Reading a nanobody interface on a melon retrotransposon protein

The starting design is a 117-residue nanobody that sits against a largely helical patch of a retrotransposon protein from Cucumis melo var. makuwa, possibly a single domain of it. The structures and changes in binding described here are all predicted, not measured.

Target: MKLKGKMDETEPMTETNGTVTDRSKYKKLEMPMFLGENPESWVYRAEHFFEINNLPESEKVKVAVVSFGQDEVDWYRWSHNRKKVESWEDLKSRMFEFFQTRDKRV

Starting design: DVQLVESGGGVVQPGGSLRLSCVASGYISIFFVMGWYRQAPGKEREKVAHIFGDGGTDYADSAKGRFTISRDESKNTVYLQMNSLRPEDTAAYYCRARRFGSSQEYWGQGTLVTVSS

The predicted pose of the binder on its target:
């Protein structure tokens, strides 16, 4: 489950060229991986990533799921097959219900 | 820590059935996911089926329609019912689990399934 390493473009780290439009810099801002822990914290970081990259609503679920660990992808597949995930808010709600509620058991 | 112990493997003819059991030494309600993996000689270990803490399931394509994963919380046990077995299902079968809030994996020692005519 090493999604970050596979999306990293190989460019010299010492040569940034100092431009705001350097696309290699934006490619190094990777979505944090979701491993089933602290869904509230992860969602906060994910939403920050979406905002920085101006990610359109239609892409948020796709990008989020690419950043899931394998077990979490399998859970998503089951959840999606039972009822299609229609939006980021839908996915977020399901994640909180499943992971946060059970993580907080007394 | 938590121990997983598989049982139910054996030798069976093509078309036969087996039921594998995985007994946990603690409550299985602590697990986000439990499931079965298998490894045939000379092949990579592969997922067979997962069951999640809410009862949801996910199957590898090779298992769909023939295998059923289930659990019994009162016995802290996860089952794999394997029907219509084929020689290609011959492998060591391993129980796997992960707790909620952790990336640590727990594995059983495995149980051997041999399907031969």
């Amino acid at each position: 489950m090493k999604l970050k390493g596979k999306m990293d473009e190989t460019e010299p780290m010492t040569e940034t060229n100092g431009t705001v439009t350097d696309r290699s810099k934006y490619k190094k801002l990777e979505m944090p991986m979701f491993l089933g822990e602290n869904p509230e914290s992860w969602v906060y970081r994910a939403e920050h990533f979406f905002e920085i990259n101006n990610l359109p609503e239609s892409e948020k679920v796709k990008v989020a799921v690419v950043s899931f660990g394998q077990d979490e992808v399998d859970w998503y597949r089951w959840s999606h097959n039972r009822k299609k995930v229609e939006s980021w808010e839908d996915l977020k709600s399901r994640m909180f219900e499943f992971f946060q509620t059970r993580d907080k058991r007394v | 820590d938590v121990q997983l112990v598989e049982s139910g493997g054996g030798v069976v003819q093509p078309g036969g059935s087996l039921r594998l059991s995985c007994v946990a030494s603690g409550y299985i309600s602590i697990f986000f996911v439990m499931g079965w993996y298998r490894q045939a000689p000379g092949k990579e270990r592969e997922k067979v089926a997962h069951i999640f803490g809410d009862g949801g399931t996910d199957y590898a394509d090779s298992a769909k329609g023939r295998f059923t994963i289930s659990r019994d919380e009162s016995k802290n046990t996860v089952y794999l019912q394997m029907n219509s077995l084929r020689p290609e299902d011959t492998a060591a079968y391993y129980c796997r689990a992960r707790r909620f809030g952790s990336s640590q994996e727990y594995w059983g020692q495995g149980t051997l399934v041999t399907v031969s005519s």

Numbering is sequential along each chain, with no antibody scheme. The binder's Arg96 and Arg98, in CDR3, form salt bridges with target Asp71, and Arg98 also reaches target Glu72. Binder Lys47, His50 and Asp58 gather around target Asp74, while binder Phe32, Phe52 and Phe100 all rest on target Phe98. Each mutant is made from, and compared with, the best design so far, the incumbent.

Q: Is Arg96 to Met expected to be affinity-enhancing or affinity-reducing?

A: Expected to be strongly reducing. Arg96 pairs with target Asp71, and with methionine there the binder has no reliably modelled placement. Methionine is long but uncharged, which suggests that the salt bridge is an anchor.

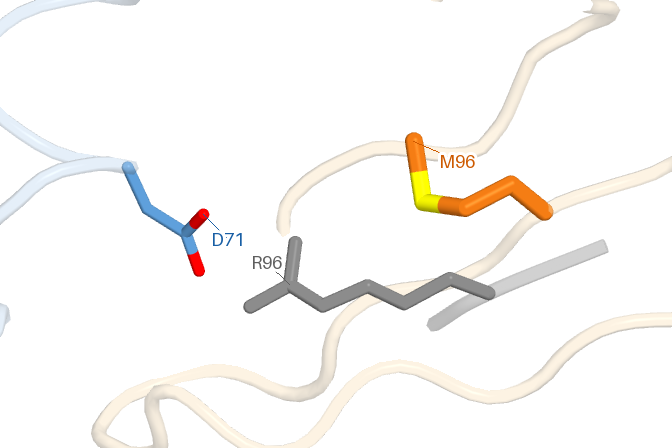
Arg96 to Met beside target Asp71, with the old side chain gray, the new one orange and target residues blue. Dashes in these pictures mark polar contacts in a single prediction; the discussion ignores those that don't recur across predictions.

Q: Should Phe52 to Ser be considered a predicted gain-of-binding mutant?

A: No, it is predicted to lose binding. This CDR2 ring lies against target Asp74, Trp75 and Phe98, whereas serine only grazes Phe98. The binder shifts and makes new contacts through CDR3, but its Phe32 loses much of its packing. Serine is probably too small to fill the space.

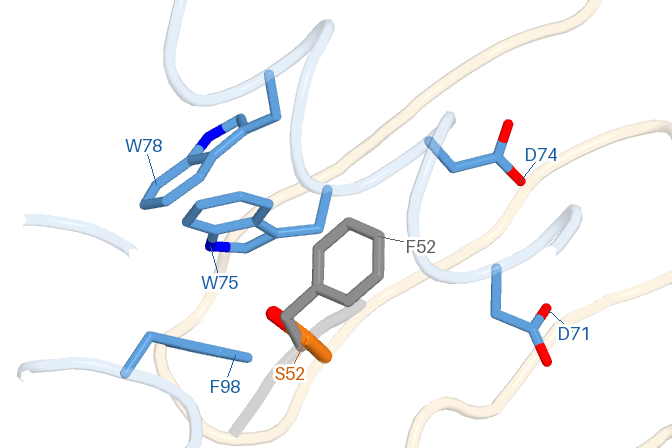
Phe52 to Ser, with target Asp74, Trp75 and Phe98.

Q: How does Asp58 to Gly compare with the incumbent in predicted affinity?

A: It matches closely. Asp58, in CDR2, forms a salt bridge with target Arg77 but also presses against the like charge of target Asp74. Glycine gives up both, and binder His50 trades its hydrogen bond to Asp74 for packing. Lost attraction and relieved repulsion may roughly cancel.

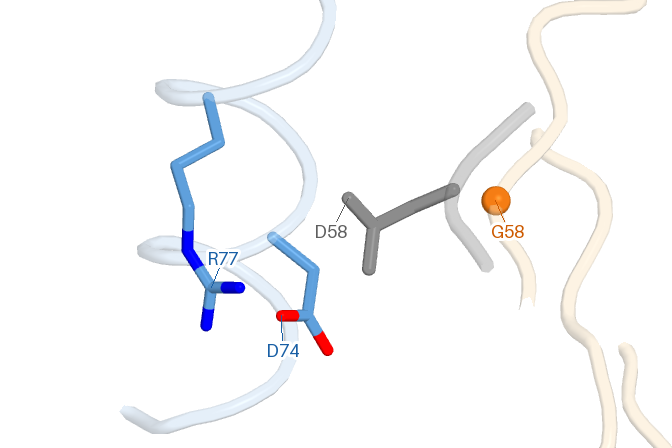
Asp58 to Gly, with target Asp74 and Arg77.

Q: Suppose Phe32 to Ile and Gly53 to Pro are introduced together. What happens to predicted binding?

A: It weakens greatly. In CDR1, isoleucine keeps the ring's contacts with target Phe98 and Phe99 but no longer reaches target Asp71 or Glu72. In CDR2, proline packs against target Phe98, which glycine only brushes. Lost reach or a constrained backbone could be responsible, and the pair cannot tell us which.

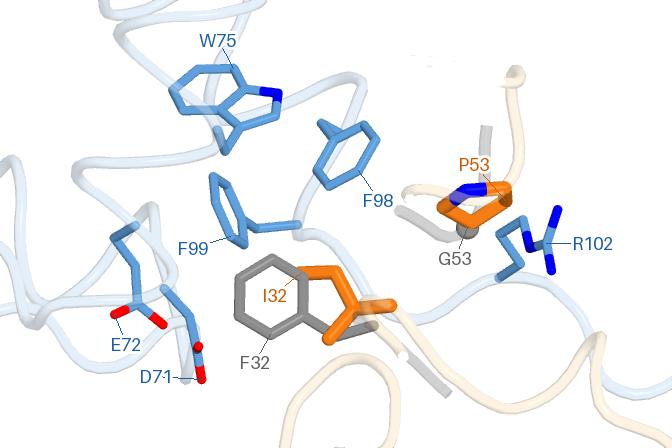
Phe32 to Ile and Gly53 to Pro, with target Asp71, Glu72, Phe98 and Phe99.

Q: Would Ser102 to Thr leave the modelled binding any different?

A: No, essentially no different. Either side chain at this CDR3 position just skims target Glu37, so the added methyl group seems to have little to work with.

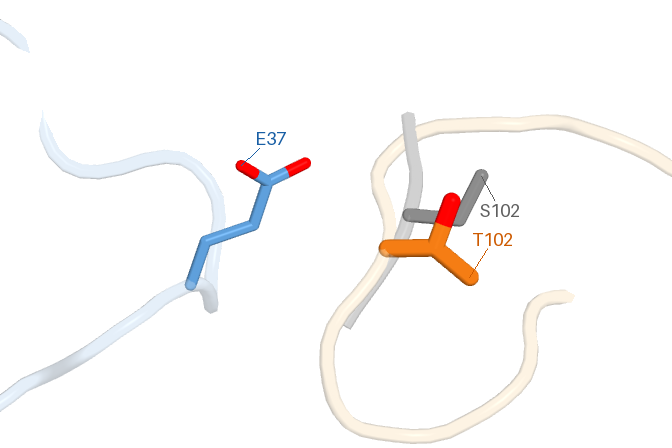
Ser102 to Thr, with target Glu37.

Q: If we introduce Ser29 to Arg, does predicted binding go down?

A: No, it holds steady. Ser29, in CDR1, has no lasting contact with the target. Arginine brings a positive charge near target Arg105, but flexible side chains at the rim can presumably tolerate this.

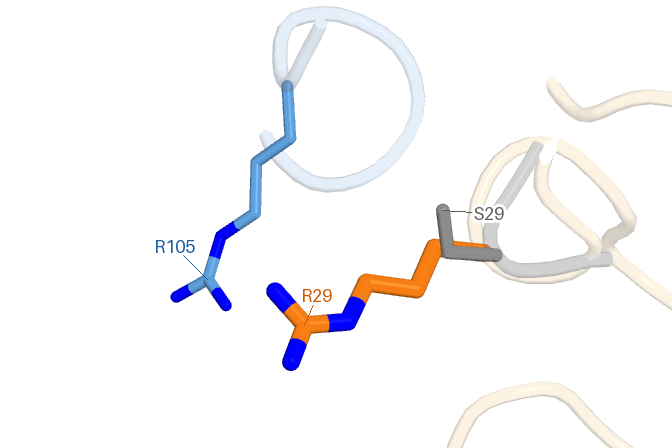
Ser29 to Arg, with target Arg105.

Q: Is Phe100 to Asn expected to raise affinity or lower it?

A: Expected to lower it sharply. This CDR3 ring lies against target Phe98 and Arg102. Asparagine loses both and makes only glancing contact with target Thr101. A small polar amide appears to be a poor replacement for a broad nonpolar face.

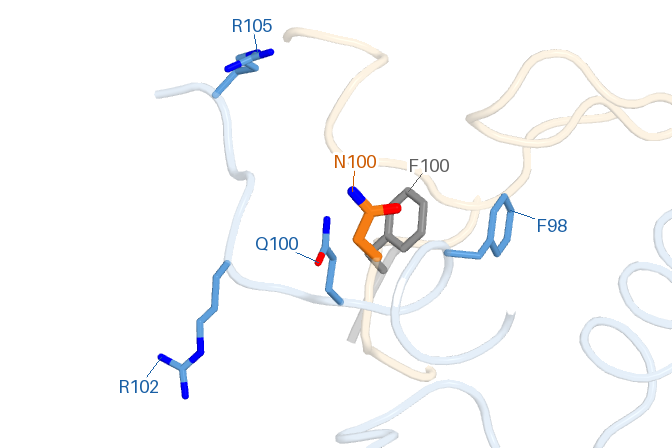
Phe100 to Asn, with target Phe98 and Arg102.

Q: Does Phe100 to Ser count as a gain in computed binding?

A: No, it is a loss. Serine keeps contact with target Arg102 but not target Phe98, and binder Phe32 and Val33 lose some packing. A new salt bridge from binder Arg99 to target Asp103 and a hydrogen bond from binder Ser103 to target Glu37 apparently cannot make up for the ring.

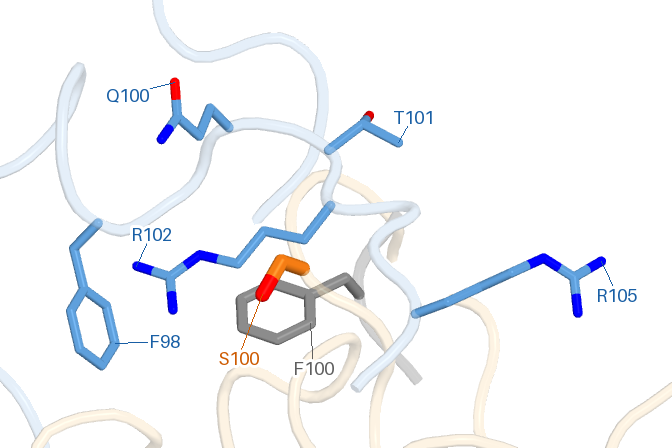
Phe100 to Ser, with target Phe98, Thr101 and Arg102.

Q: How does Phe52 to Tyr with Asp54 to Gly compare with the incumbent in predicted affinity?

A: It falls far short. Tyrosine keeps the ring's contacts with target Asp74, Trp75 and Phe98. Glycine, nearby in CDR2, gives up aspartate's packing against target Trp78 and hardly meets target Phe98. Binder His50 also loses its hydrogen bond to target Asp74. The added hydroxyl, the missing side chain or both may be at fault.

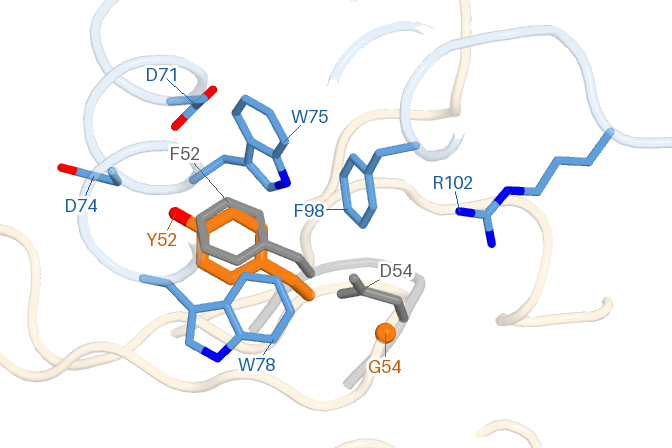
Phe52 to Tyr and Asp54 to Gly, with target Asp74, Trp75, Trp78 and Phe98.

Q: Suppose we make Phe100 to Ile. What does the prediction say?

A: Binding probably weakens. Isoleucine only brushes the target from Phe98 to Thr101, and the binder's Phe32 and Val33 again lose packing. With asparagine, serine and isoleucine all falling short, the position seems to need the size or flatness of a ring, beyond simple hydrophobicity.

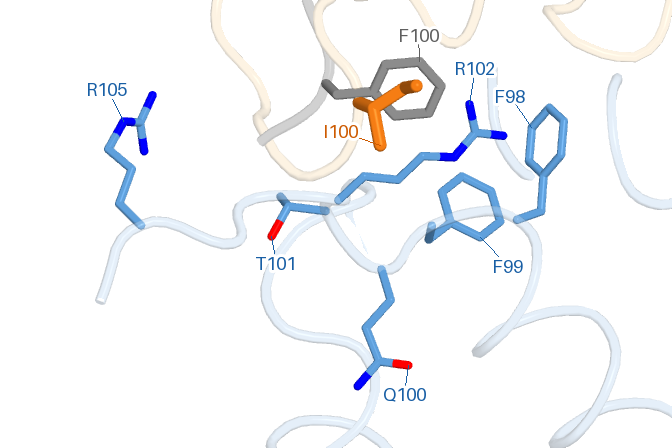
Phe100 to Ile, with target Phe98, Phe99, Gln100 and Thr101.

Q: Would Phe32 to Trp bind any differently from the incumbent?

A: Yes, it is predicted to bind more strongly. Tryptophan meets the same target residues, Asp71, Glu72, Phe98 and Phe99, while binder Val33 loses contact with Asp71. The contacts alone do not explain the gain, though the larger ring may cover this surface more fully. Trp32 is carried forward.

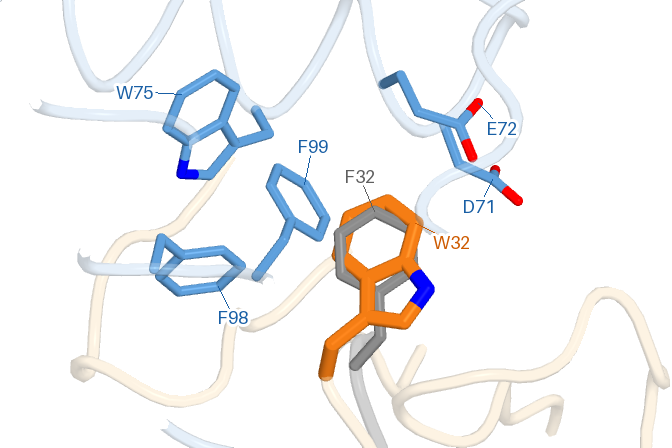
Phe32 to Trp, with target Asp71, Glu72, Phe98 and Phe99.

Q: If we introduce Asp58 to Thr, does predicted binding drop?

A: No, it goes up. Threonine gives up the salt bridge to target Arg77, but replaces the repulsion from target Asp74 with a hydrogen bond and packs against target Trp78. Glycine removes the charge too, without benefit, so the new contacts are the likely difference. Thr58 joins Trp32 in the incumbent.

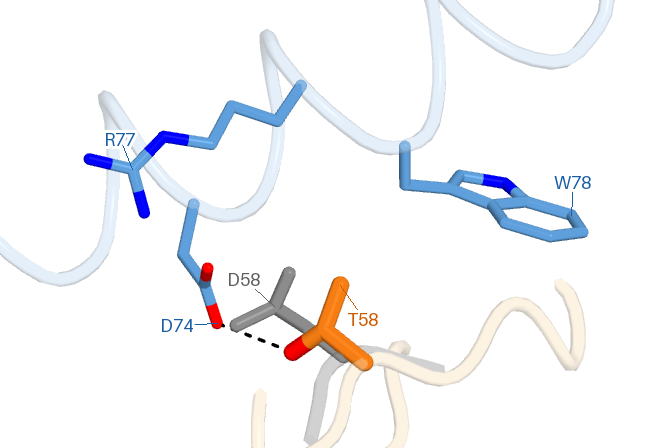
Asp58 to Thr, with target Asp74, Arg77 and Trp78.

Q: Is Thr58 to Ile with Arg98 to Phe expected to enhance or reduce affinity?

A: Expected to reduce it. Isoleucine packs against target Asp74, Arg77 and Trp78 but cannot hydrogen-bond to Asp74. Phenylalanine touches target Asp71, but forfeits arginine's salt bridges to Asp71 and Glu72 and its hydrogen bond to the backbone of target Leu35. The binder shifts, and despite new contacts elsewhere its Trp32 loses much of its packing. Both substitutions remove polar bonds, so neither can be blamed alone.

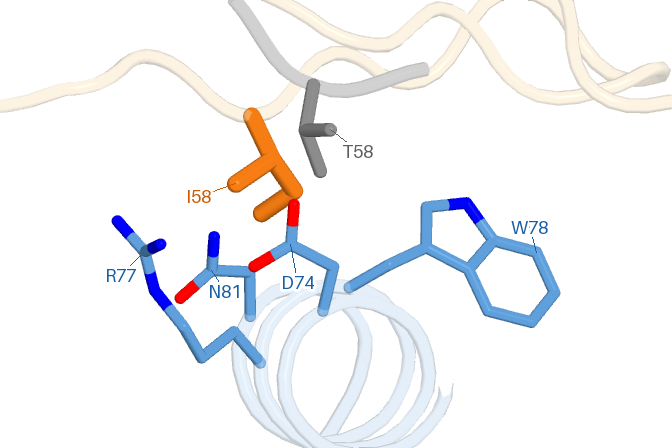
Thr58 to Ile, with target Asp74, Arg77 and Trp78.

Q: Should Thr58 to Arg be considered a predicted gain?

A: No, it is predicted to lose binding. Arginine replaces threonine's hydrogen bond to target Asp74 with a salt bridge, but sits near the like charge of target Arg77. Binder His50 loses its bond to Asp74, and binder Phe100 leaves target Phe98. With opposite target charges side by side, either charge at position 58 probably meets repulsion as well as attraction.

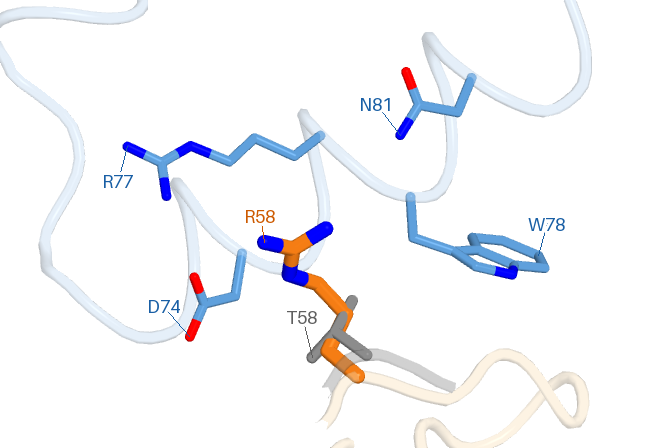
Thr58 to Arg, with target Asp74, Arg77 and Trp78.

Q: How does Ser102 to Ala compare with the incumbent in modelled affinity?

A: It is about level. Alanine, like serine and threonine, only grazes target Glu37, so the hydroxyl appears dispensable.

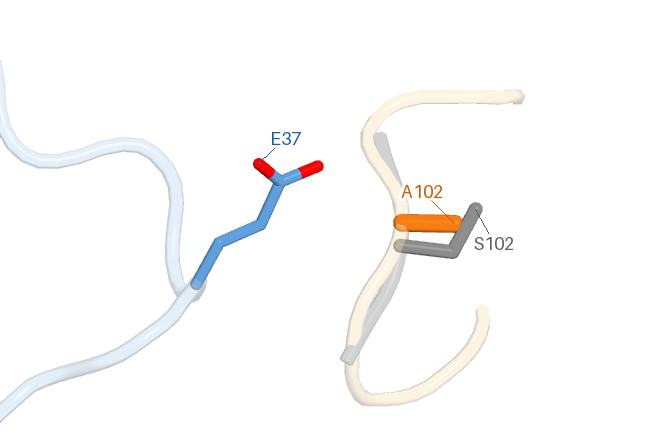
Ser102 to Ala, with target Glu37.

Q: Suppose Gly53 to Ala and Asp54 to Asn are introduced together. What happens to predicted binding?

A: It improves. Alanine turns glycine's faint contact with target Phe98 into packing. Asparagine meets target Trp78 as well as Phe98, whereas the incumbent's aspartate meets only Phe98. Binder Phe100 moves from target Phe98 to Lys104, and binder Ser103 gains contact with target Leu35. An added methyl and a neutral amide plausibly suit this aromatic surface, though their shares cannot be separated. Both are kept.

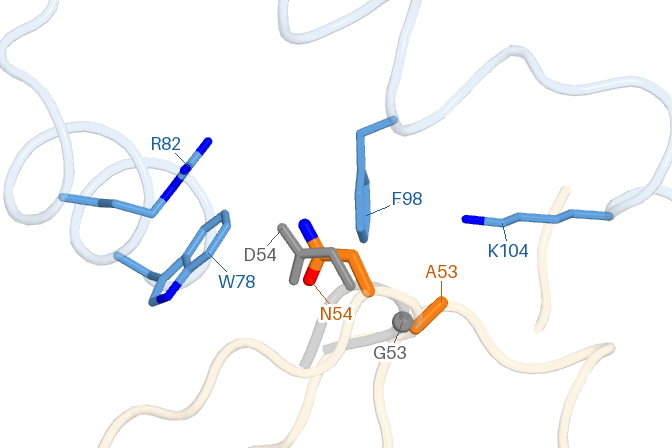
Gly53 to Ala and Asp54 to Asn, with target Trp78, Phe98 and Lys104.

The best design overall carries Phe32 to Trp, Gly53 to Ala, Asp54 to Asn and Asp58 to Thr. It is predicted to bind far better than the start, with a confidently modelled interface.

Final design: DVQLVESGGGVVQPGGSLRLSCVASGYISIFWVMGWYRQAPGKEREKVAHIFANGGTTYADSAKGRFTISRDESKNTVYLQMNSLRPEDTAAYYCRARRFGSSQEYWGQGTLVTVSS

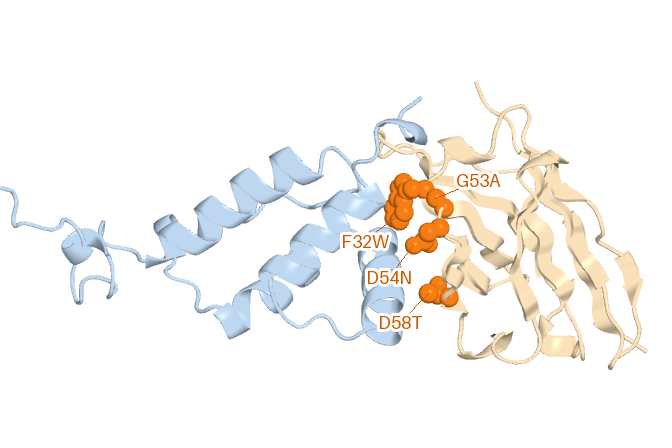
The final complex, with the target pale blue, the binder pale orange and side chains that differ from the start as orange spheres.

What, then, does this target want? The predictions favor positive charge facing its Asp71 and Glu72, supplied by binder Arg96 and Arg98, with the clearer evidence for Arg96. They favor aromatic rings on the binder: tryptophan at 32, and phenylalanine at 52 and 100. Beside target Asp74, Arg77 and Trp78, they favor a small neutral hydrogen-bonding residue at binder position 58, with Lys47 and His50 also engaging Asp74 in the best model. Binder Ala53 and Asn54 are favored as a pair against target Trp78 and Phe98, while binder positions 29 and 102 tolerate the changes tried.

The predictions argue against removing the charge at binder position 96, shrinking the rings at 52 or 100, or placing a charge at 58. Ile32 with Pro53, Tyr52 with Gly54, and Ile58 with Phe98 in the binder are also disfavored, though only as pairs.